Designing a minibinder against hydrogenase maturation protease from Archaea

The target is a hydrogenase maturation protease from Archaea, and the binder is a minibinder of 89 residues.

Target sequence: MRKILVFGNPYLEEDNLAFRLGEKLGKKGFRVEHCTKPDDLLNYELKDVLILDVAKGIDKVEVFDDIDSLEFSVIFSLHDFDLSYFLKLLKETGKVEKVNIIGIPQGYDEEKAVKEIQELIKGLV

Starting binder sequence: DDDDDDDDDDDERDYRLVLRMFAFARRRYPEVEDLYRRFESPSLEEEIEVIEEFIDYFEDNSPSPKLAEFFREVLDVVRERLRRRRRRQ

Predicted structure:
């Protein structure tokens, strides 16, 4: 079972949705770890993890698996373009080629998100 | 594989890579802001010196040993290429 790396600030109401979803997923038996900064990624084998984060510019739960296509139109975390920027830096330096990011729309229903995340994980095998 | 233009492309790619690393680092570690500004200097000697100070800063002061290791690994390659250019001057 892959680890789920959850990004967000648990102390900011507008940026803690992914953290709350991680807690619900943990109660369902998923291996969840919370990350507060992009360099936390250096502690993991990124091909073996799923990243969970809130994203702007989407209206449904989606998977992003192409680091080069992380563009201005989809911004992960409300104030943190640093995650996308750091992932691009890691790819440029050969530390990662591909990663799976599950993006959650802002203000999305938590129970609906949990179900959709679980279905997406099943499809990823 | 005998294309001399590859050296110029490597220099530009290295410069942009270092700038990206500084830009990332200065947002979270404001103590490196002076190094970021100094790196935009055209002097090879200054660029090498700034890279060395950046590496040393993170090895001595970073709460993340893995981040310091990452910066050293990448910047050592760039630093050696700059030193080779200086020797050829």
């Amino acid at each position: 079972m892959r680890k789920i790396l959850v990004f967000g600030n648990p102390y900011l109401e507008e940026d803690n949705l992914a953290f709350r979803l991680g807690e619900k997923l943990g109660k369902k038996g998923f291996r969840v770890e919370h990350c507060t900064k992009p360099d936390d990624l250096l502690n993991y084998e990124l091909k073996d993890v799923l990243i969970l984060d809130v994203a702007k510019g989407i209206d449904k739960v989606e998977v992003f698996d192409d680091i080069d296509s992380l563009e201005f139109s989809v911004i992960f975390s409300l104030h943190d373009f640093d995650l996308s920027y750091f992932l691009k830096l890691l790819k440029e330096t050969g530390k990662v080629e591909k990663v799976n990011i599950i993006g959650i729309p802002q203000g999305y229903d938590e129970e609906k998100a949990v179900k959709e995340i679980q279905e997406l994980i099943k499809g990823l095998v | 594989d005998d294309d001399d233009d590859d050296d110029d492309d490597d220099d530009e790619r290295d410069y942009r890579l270092v700038l990206r690393m500084f830009a990332f680092a200065r947002r979270r570690y404001p103590e490196v802001e002076d190094l970021y500004r100094r790196f935009e200097s055209p002097s090879l000697e200054e660029e090498i010196e700034v890279i060395e100070e950046f590496i040393d800063y993170f090895e001595d002061n970073s709460p993340s040993p893995k981040l310091a290791e990452f910066f050293r690994e990448v910047l050592d390659v760039v630093r050696e290429r700059l030193r080779r250019r200086r020797r050829r001057q």

The structures were modelled and every effect on binding is a computed score for the interface, so nothing reported here was measured in an experiment.

1. Trial 1 made two mutations in the starting design: lysine in place of Ser64 and glutamine in place of Glu73. Together they were predicted to impair binding. Ser64, in a loop of the binder, had made only slight contact with the target's Asp39. Lys64 gained a salt bridge with that aspartate, but it also sat close to the target's Lys37, a like charge. On helix 4, Glu73 had formed a salt bridge with the target's Lys95, and Gln73 kept only a faint contact there. Elsewhere, the binder's Leu17 lost its contact with Glu92 and its Leu67 lost Phe86. A neutral glutamine cannot replace a charge pair, which may be part of the loss, though the two mutations were not separated. The starting design remained the working design.

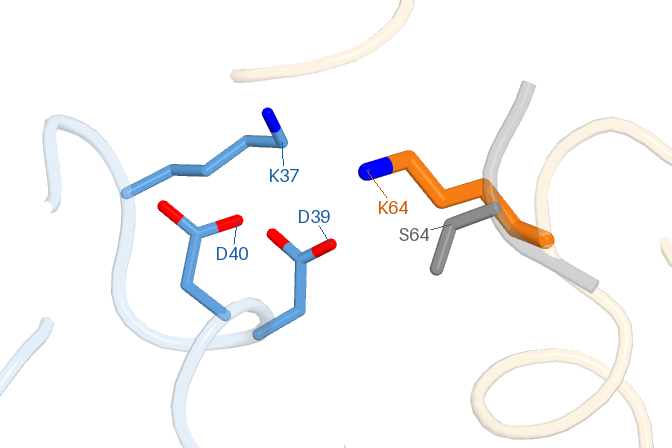
Lysine in place of the binder's Ser64, near Lys37, Asp39 and Asp40 of the target; the old side chain is gray, the new one orange and the target's residues blue. Each close-up shows one of several predicted models, with close polar atoms joined by dashes; the text goes by what most predictions agree on, which may be fewer bonds.

2. Trial 2 changed three residues on helix 1: tyrosine in place of Leu17, isoleucine in place of Arg20 and leucine in place of Phe24. The set was predicted to be strongly deleterious. Before the change, Leu17 lay against the target's Glu92 and Thr93, Arg20 touched Tyr85 and paired with Glu92, and Phe24 rested among Pro38, Asp82 and Phe86. Afterwards the model could not place the binder with any certainty, so the new side chains have no contacts worth describing. Isoleucine gives up the positive charge that had faced Glu92, a plausible contributor, but three mutations at once leave the blame unassigned. None was kept.

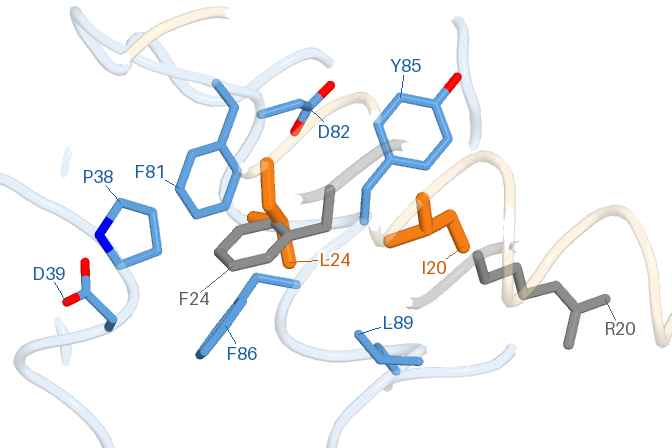
Leucine in place of Phe24 and isoleucine in place of Arg20 on the binder, with the target's Pro38, Asp39, Phe81, Asp82, Tyr85, Phe86 and Leu89.

3. Trial 3 combined proline in place of Arg13, leucine in place of Phe24 and aspartate in place of Glu73. This trio, too, was predicted to be strongly deleterious. Arg13, on helix 1, had only grazed the target's Glu92. Phe24 had its contacts with Pro38, Asp82 and Phe86, and Glu73 held its salt bridge with Lys95. The modelled complex lost its definition, and the new contacts cannot be read. Proline fits poorly inside a helix, so Pro13 may have disturbed helix 1, but the trial does not show which mutation mattered most. The working design was unchanged.

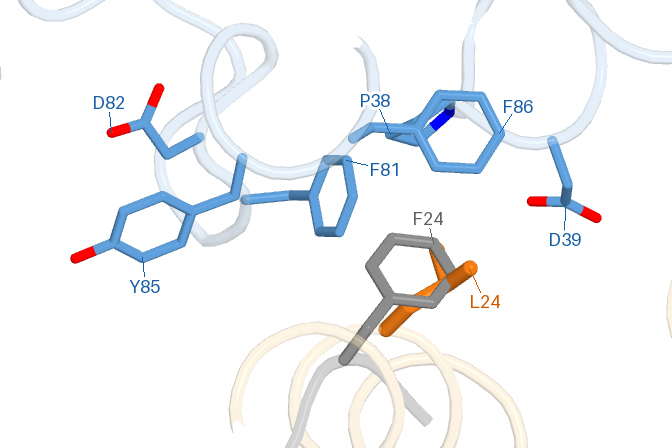
Leucine in place of the binder's Phe24, with the target's Pro38, Asp39, Phe81, Asp82, Tyr85 and Phe86.

4. Trial 4 moved to helix 4, with leucine in place of Lys66 and valine in place of Phe70. The pair was predicted to impair binding severely. Lys66 had lain along the target's Leu42. Phe70 had the broadest set of contacts on its helix, reaching Phe86, Leu89, Leu90, Thr93 and Lys95. With both replaced, the model gave no reliable placement. Valine is much smaller than phenylalanine and would probably fill less of that largely nonpolar site, although the part played by Leu66 remains unknown. Both original residues stayed.

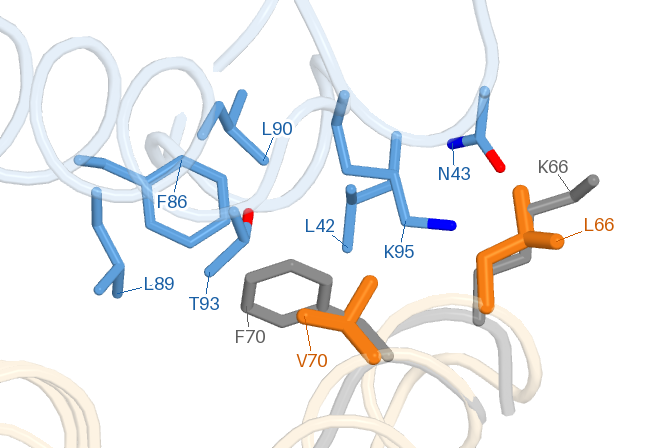
Valine in place of Phe70 and leucine in place of Lys66, laid onto the earlier design's pose, with the target's Leu42, Asn43, Phe86, Leu89, Leu90, Thr93 and Lys95.

5. Trial 5 tested a single mutation, valine in place of Ala23 on helix 1. It was predicted to improve binding. Ala23 had come near the target's Tyr85 without making much of it, whereas Val23 settled firmly against that ring. The likely reason is size: valine offers more nonpolar surface than alanine. As the only mutation in the trial, it can be given the credit for the predicted gain. Val23 was carried forward, and the design containing it became the working design.

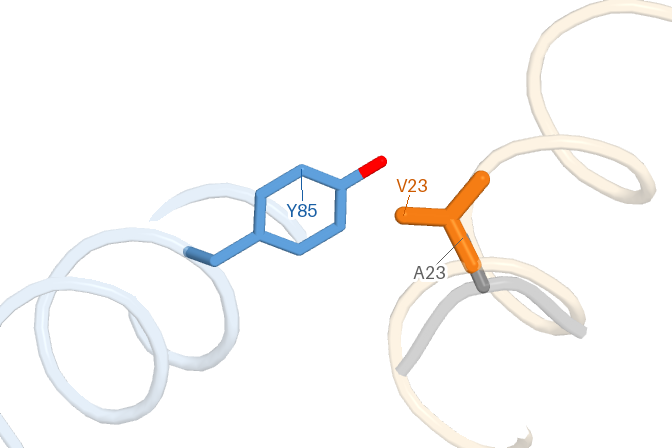
Valine in place of the binder's Ala23, beside the target's Tyr85.

6. Trial 6 placed phenylalanine in place of Leu17, again on helix 1. The mutation was predicted to be strongly deleterious. In the working design, Leu17 touched the target's Glu92 and Thr93. With Phe17, the model no longer settled on a dependable position for the binder, so there was no new set of contacts to compare. Phenylalanine is bulkier than leucine, and a crowded fit is one possible explanation, but the contacts cannot confirm it. Leu17 was retained.

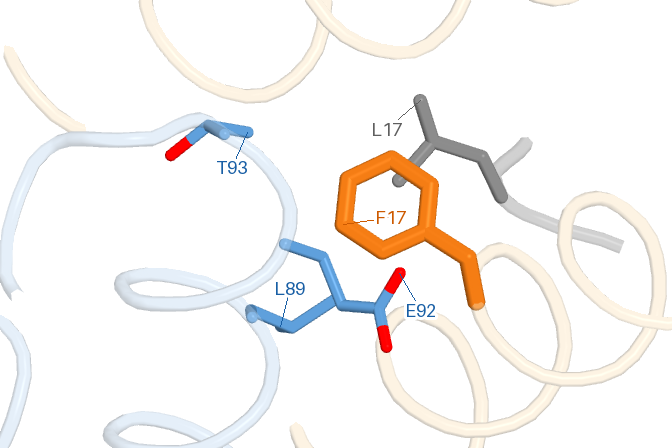
Phenylalanine in place of the binder's Leu17, with the target's Leu89, Glu92 and Thr93.

7. Trial 7 put glutamate in place of Met21 on helix 1. Its effect was predicted to be strongly deleterious. Met21 had rested on the target's Leu89, one nonpolar side chain against another. Once glutamate was there, confidence in the modelled complex collapsed. A negative charge is a poor partner for leucine, which probably explains much of the effect, since this was the only mutation made. Met21 stayed in the working design.

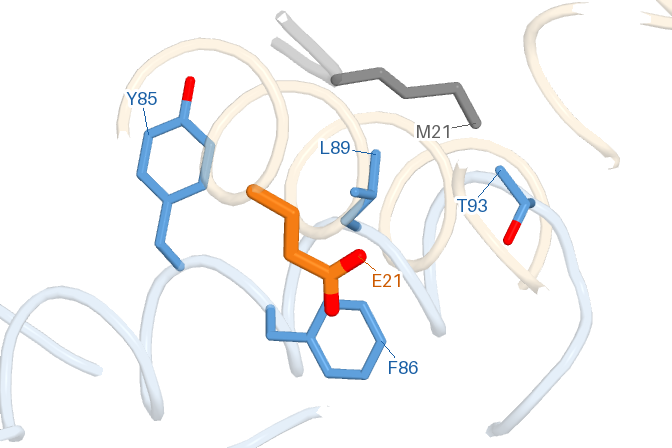
Glutamate in place of the binder's Met21, laid onto the earlier design's pose, with the target's Tyr85, Phe86, Leu89 and Thr93.

8. Trial 8 returned to position 20, this time alone, with valine in place of Arg20. Binding was predicted to be severely impaired. Arg20 had touched the target's Tyr85 and Glu92 and had formed a salt bridge with the glutamate. No trustworthy arrangement was modelled for Val20. Valine is both uncharged and much shorter than arginine, so it probably could not make up in nonpolar contact what it lost in charge. Arg20 was kept for the time being.

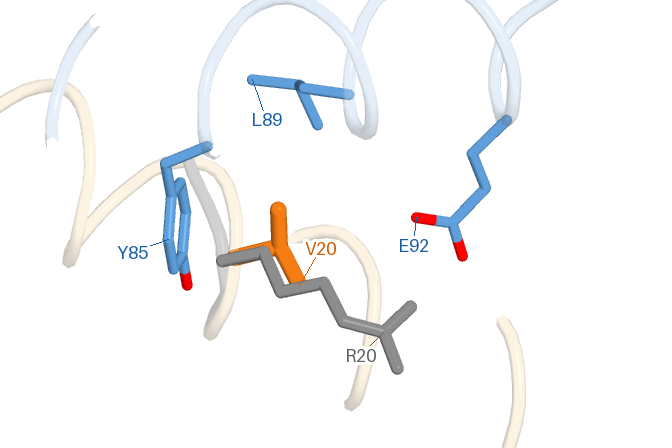
Valine in place of the binder's Arg20, laid onto the earlier design's pose, with the target's Tyr85, Leu89 and Glu92.

9. Trial 9 put methionine in place of Phe24 on helix 1. It was predicted to be strongly deleterious. Phe24 now lay against the target's Pro38, Tyr85 and Phe86, a site with two aromatic rings. Methionine is nonpolar and flexible but has no ring of its own, and the model could not position the complex reliably with it. This suggests that an aromatic side chain matters here, and it is the first test of position 24 with no other mutation alongside. Phe24 remained.

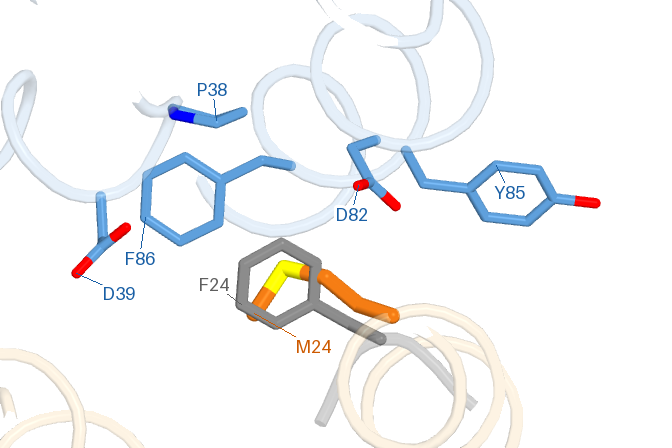
Methionine in place of the binder's Phe24, with the target's Pro38, Asp39, Asp82, Tyr85 and Phe86.

10. Trial 10 made three mutations on helix 1: glutamate in place of Asp6, methionine in place of Arg20 and tyrosine in place of Phe24. As a set they were predicted to be beneficial. Residue 6 had no steady contact with the target before or after. Met20 gave up the salt bridge with Glu92 but lay against Tyr85, Lys88 and Leu89. Tyr24 kept the contacts with Pro38, Tyr85 and Phe86, added Asp39 and Asp82, and formed hydrogen bonds both to Asp39's side chain and to its backbone. Elsewhere, the binder's Arg16 gained a salt bridge with Glu92, and Phe70 reached Leu42. Tyrosine keeps the ring and adds a hydroxyl, which may account for part of the gain, but the trial does not divide the credit. All three mutations entered the working design.

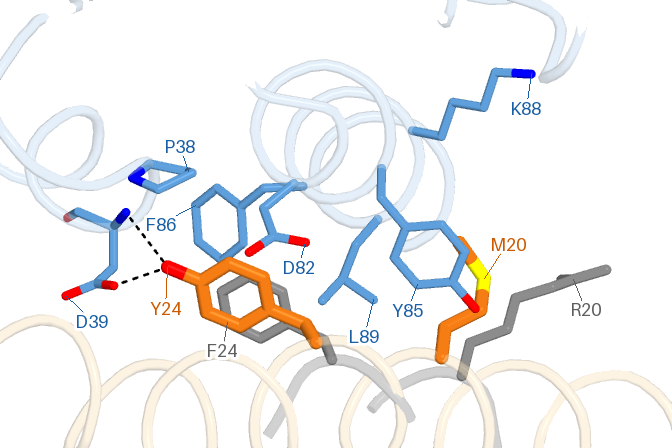
Tyrosine in place of Phe24 and methionine in place of Arg20 on the binder, with the target's Pro38, Asp39, Asp82, Tyr85, Phe86, Lys88 and Leu89.

11. Trial 11 went back to helix 4, with lysine in place of Leu67 and serine in place of Phe70. Together they were predicted to be strongly deleterious. Leu67 had covered the target's Asp39, Leu42 and Phe86, while Phe70 had touched Leu42, Leu89, Leu90, Thr93 and Lys95. No convincing pose came back with the polar replacements. Trading two nonpolar side chains for a charged one and a small polar one probably weakened the greasy core of this contact, though how much each contributed is unclear. Leu67 and Phe70 stayed.

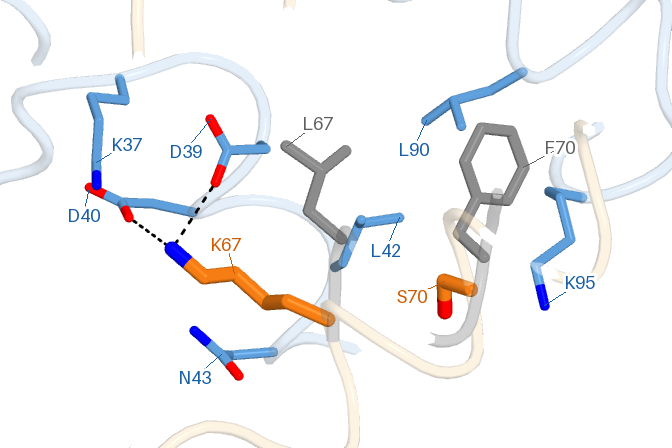
Lysine in place of Leu67 and serine in place of Phe70 on the binder, with the target's Lys37, Asp39, Asp40, Leu42, Asn43, Leu90 and Lys95.

12. Trial 12 paired isoleucine in place of Leu17, on helix 1, with alanine in place of Lys66, on helix 4. The pair was predicted to improve binding. Ile17 touched the same two target residues as Leu17 had, Glu92 and Thr93. Ala66 likewise kept the contact with Leu42, despite being far smaller than lysine. Because the listed contacts were the same before and after, they do not explain the gain, nor do they show which mutation produced it. Both were carried forward into a new working design.

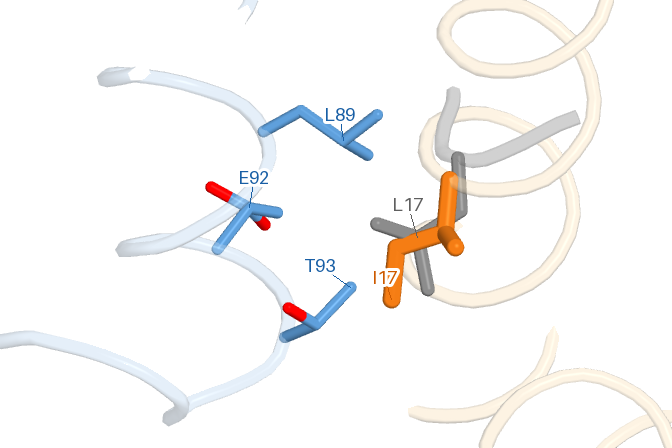
Isoleucine in place of the binder's Leu17, with the target's Leu89, Glu92 and Thr93.

13. Trial 13 tested lysine in place of Arg13 on helix 1. It was predicted to be neutral. In the working design, Arg13 formed a salt bridge with the target's Glu92 and a hydrogen bond to that residue's backbone. Lys13 kept the positive charge but made only light contact with Glu92. The prediction barely moved despite the lost interactions, perhaps because the charge itself was preserved. With no gain to justify a change, Arg13 stayed.

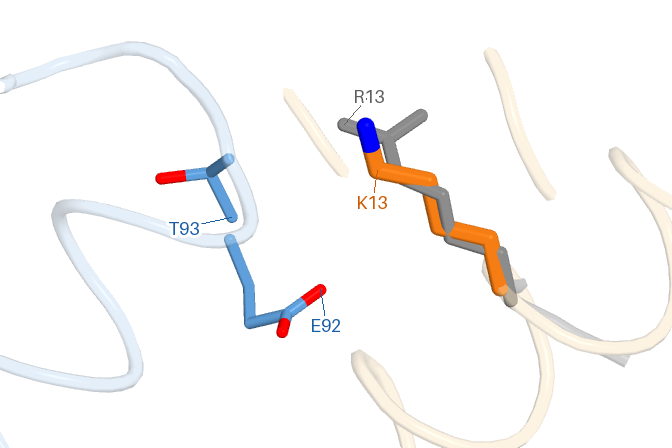
Lysine in place of the binder's Arg13, with the target's Glu92 and Thr93.

14. Trial 14 changed three helix 1 residues: isoleucine in place of Met20, histidine in place of Tyr24 and leucine in place of Arg28. The combination was predicted to be strongly deleterious. Met20 had touched Tyr85, Lys88 and Leu89 of the target. Tyr24 had lain against Pro38, Asp39, Tyr85 and Phe86, with its hydrogen bonds to Asp39, and Arg28 had contacted Lys37 while pairing with Asp82. The model lost its grip on how the mutated binder sits. Leucine cannot form a salt bridge with Asp82, which may be one cause among several, and the trial cannot rank them. The working design kept all three of its residues.

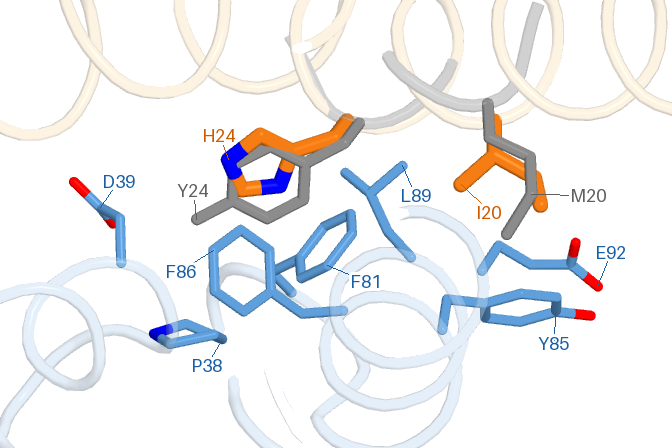
Histidine in place of Tyr24 and isoleucine in place of Met20 on the binder, with the target's Pro38, Asp39, Phe81, Tyr85, Phe86, Leu89 and Glu92.

15. Trial 15 put arginine in place of Glu12 on helix 1, a complete reversal of charge. Even so, it was predicted to be neutral. Neither Glu12 nor Arg12 held a steady contact with the target, which is probably why the swap mattered so little. Glu12 was left in place.

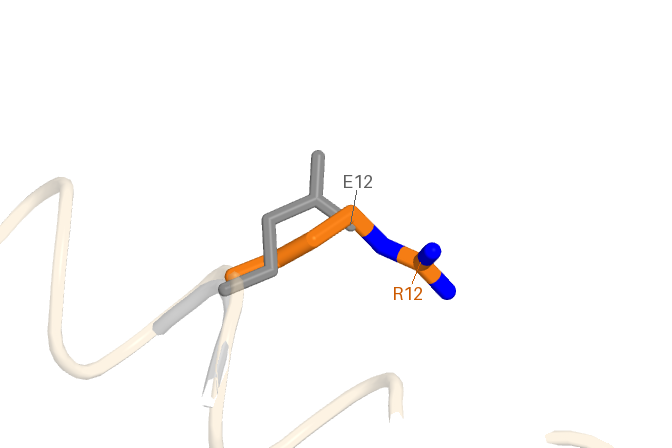
Arginine in place of the binder's Glu12, with no target residue close enough to be drawn.

16. Trial 16 placed aspartate in place of Glu52 on helix 3. The predicted effect on binding was again neutral. The mutation shortens the side chain and keeps its negative charge, and neither version had a lasting contact with the target. A position this far from the interface would be expected to have little direct influence. Glu52 remained.

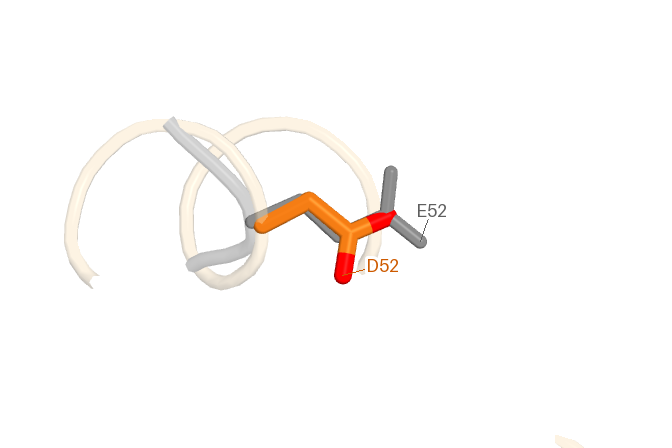
Aspartate in place of the binder's Glu52, with no target residue close enough to be drawn.

17. Trial 17 combined serine in place of Asp3 on helix 1, alanine in place of Pro42 in a loop and lysine in place of Arg79 on helix 4. The three together were predicted to be neutral. None of these positions touched the target steadily, before or after, which fits the lack of any clear change. The working design stood as it was.

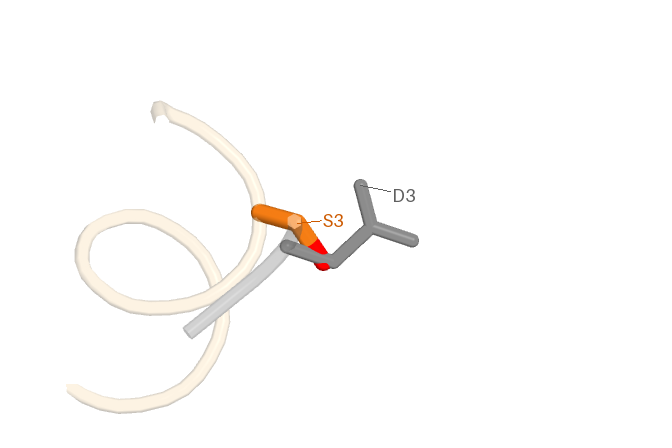
Serine in place of the binder's Asp3, with no target residue close enough to be drawn.

The best design overall was therefore the one that came out of trial 12. It carries glutamate at position 6, isoleucine at 17, methionine at 20, valine at 23, tyrosine at 24 and alanine at 66, and it was predicted to bind far better than the starting design.

Final binder sequence: DDDDDEDDDDDERDYRIVLMMFVYARRRYPEVEDLYRRFESPSLEEEIEVIEEFIDYFEDNSPSPALAEFFREVLDVVRERLRRRRRRQ

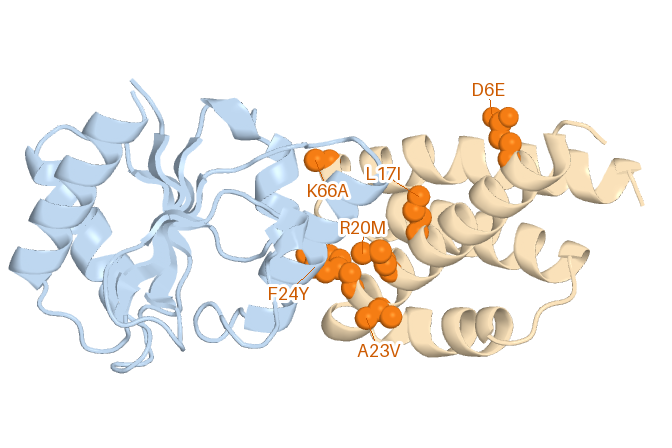
The whole final complex, with the target in pale blue, the binder in pale orange and the side chains that differ from the start shown as orange spheres.

What does this target want from a binder? The predictions favor two helices, 1 and 4, that set nonpolar side chains against the target's Leu42, Tyr85, Phe86, Leu89 and Leu90, with charged residues around them.

On helix 1, position 24 favors tyrosine. Methionine failed there on its own, and leucine and histidine failed in company with other mutations. Position 23 favors valine over alanine, the clearest single gain. Position 21 favors a nonpolar residue such as methionine, and glutamate should be avoided. Position 20 accepted arginine or the long, nonpolar methionine, while valine failed alone and isoleucine failed only in combinations. Position 17 suits leucine or isoleucine; phenylalanine failed alone, and tyrosine failed within a set.

On helix 4, the predictions favor keeping Leu67 and Phe70, although their replacements were never tested singly. Alanine at position 66 is acceptable beside Leu42, with its own share of the gain unsettled.

Charge should be matched to the target. Arginines at binder positions 27 and 28 face the target's Asp82, and Glu73 faces its Lys95. These pairs look worth keeping, but position 27 was never varied, and 28 and 73 were changed only alongside others. At position 13, either arginine or lysine serves near Glu92. Positions without steady contact, such as 12 and 52, gave no predicted gain when changed, so further effort is better spent where the binder meets the target.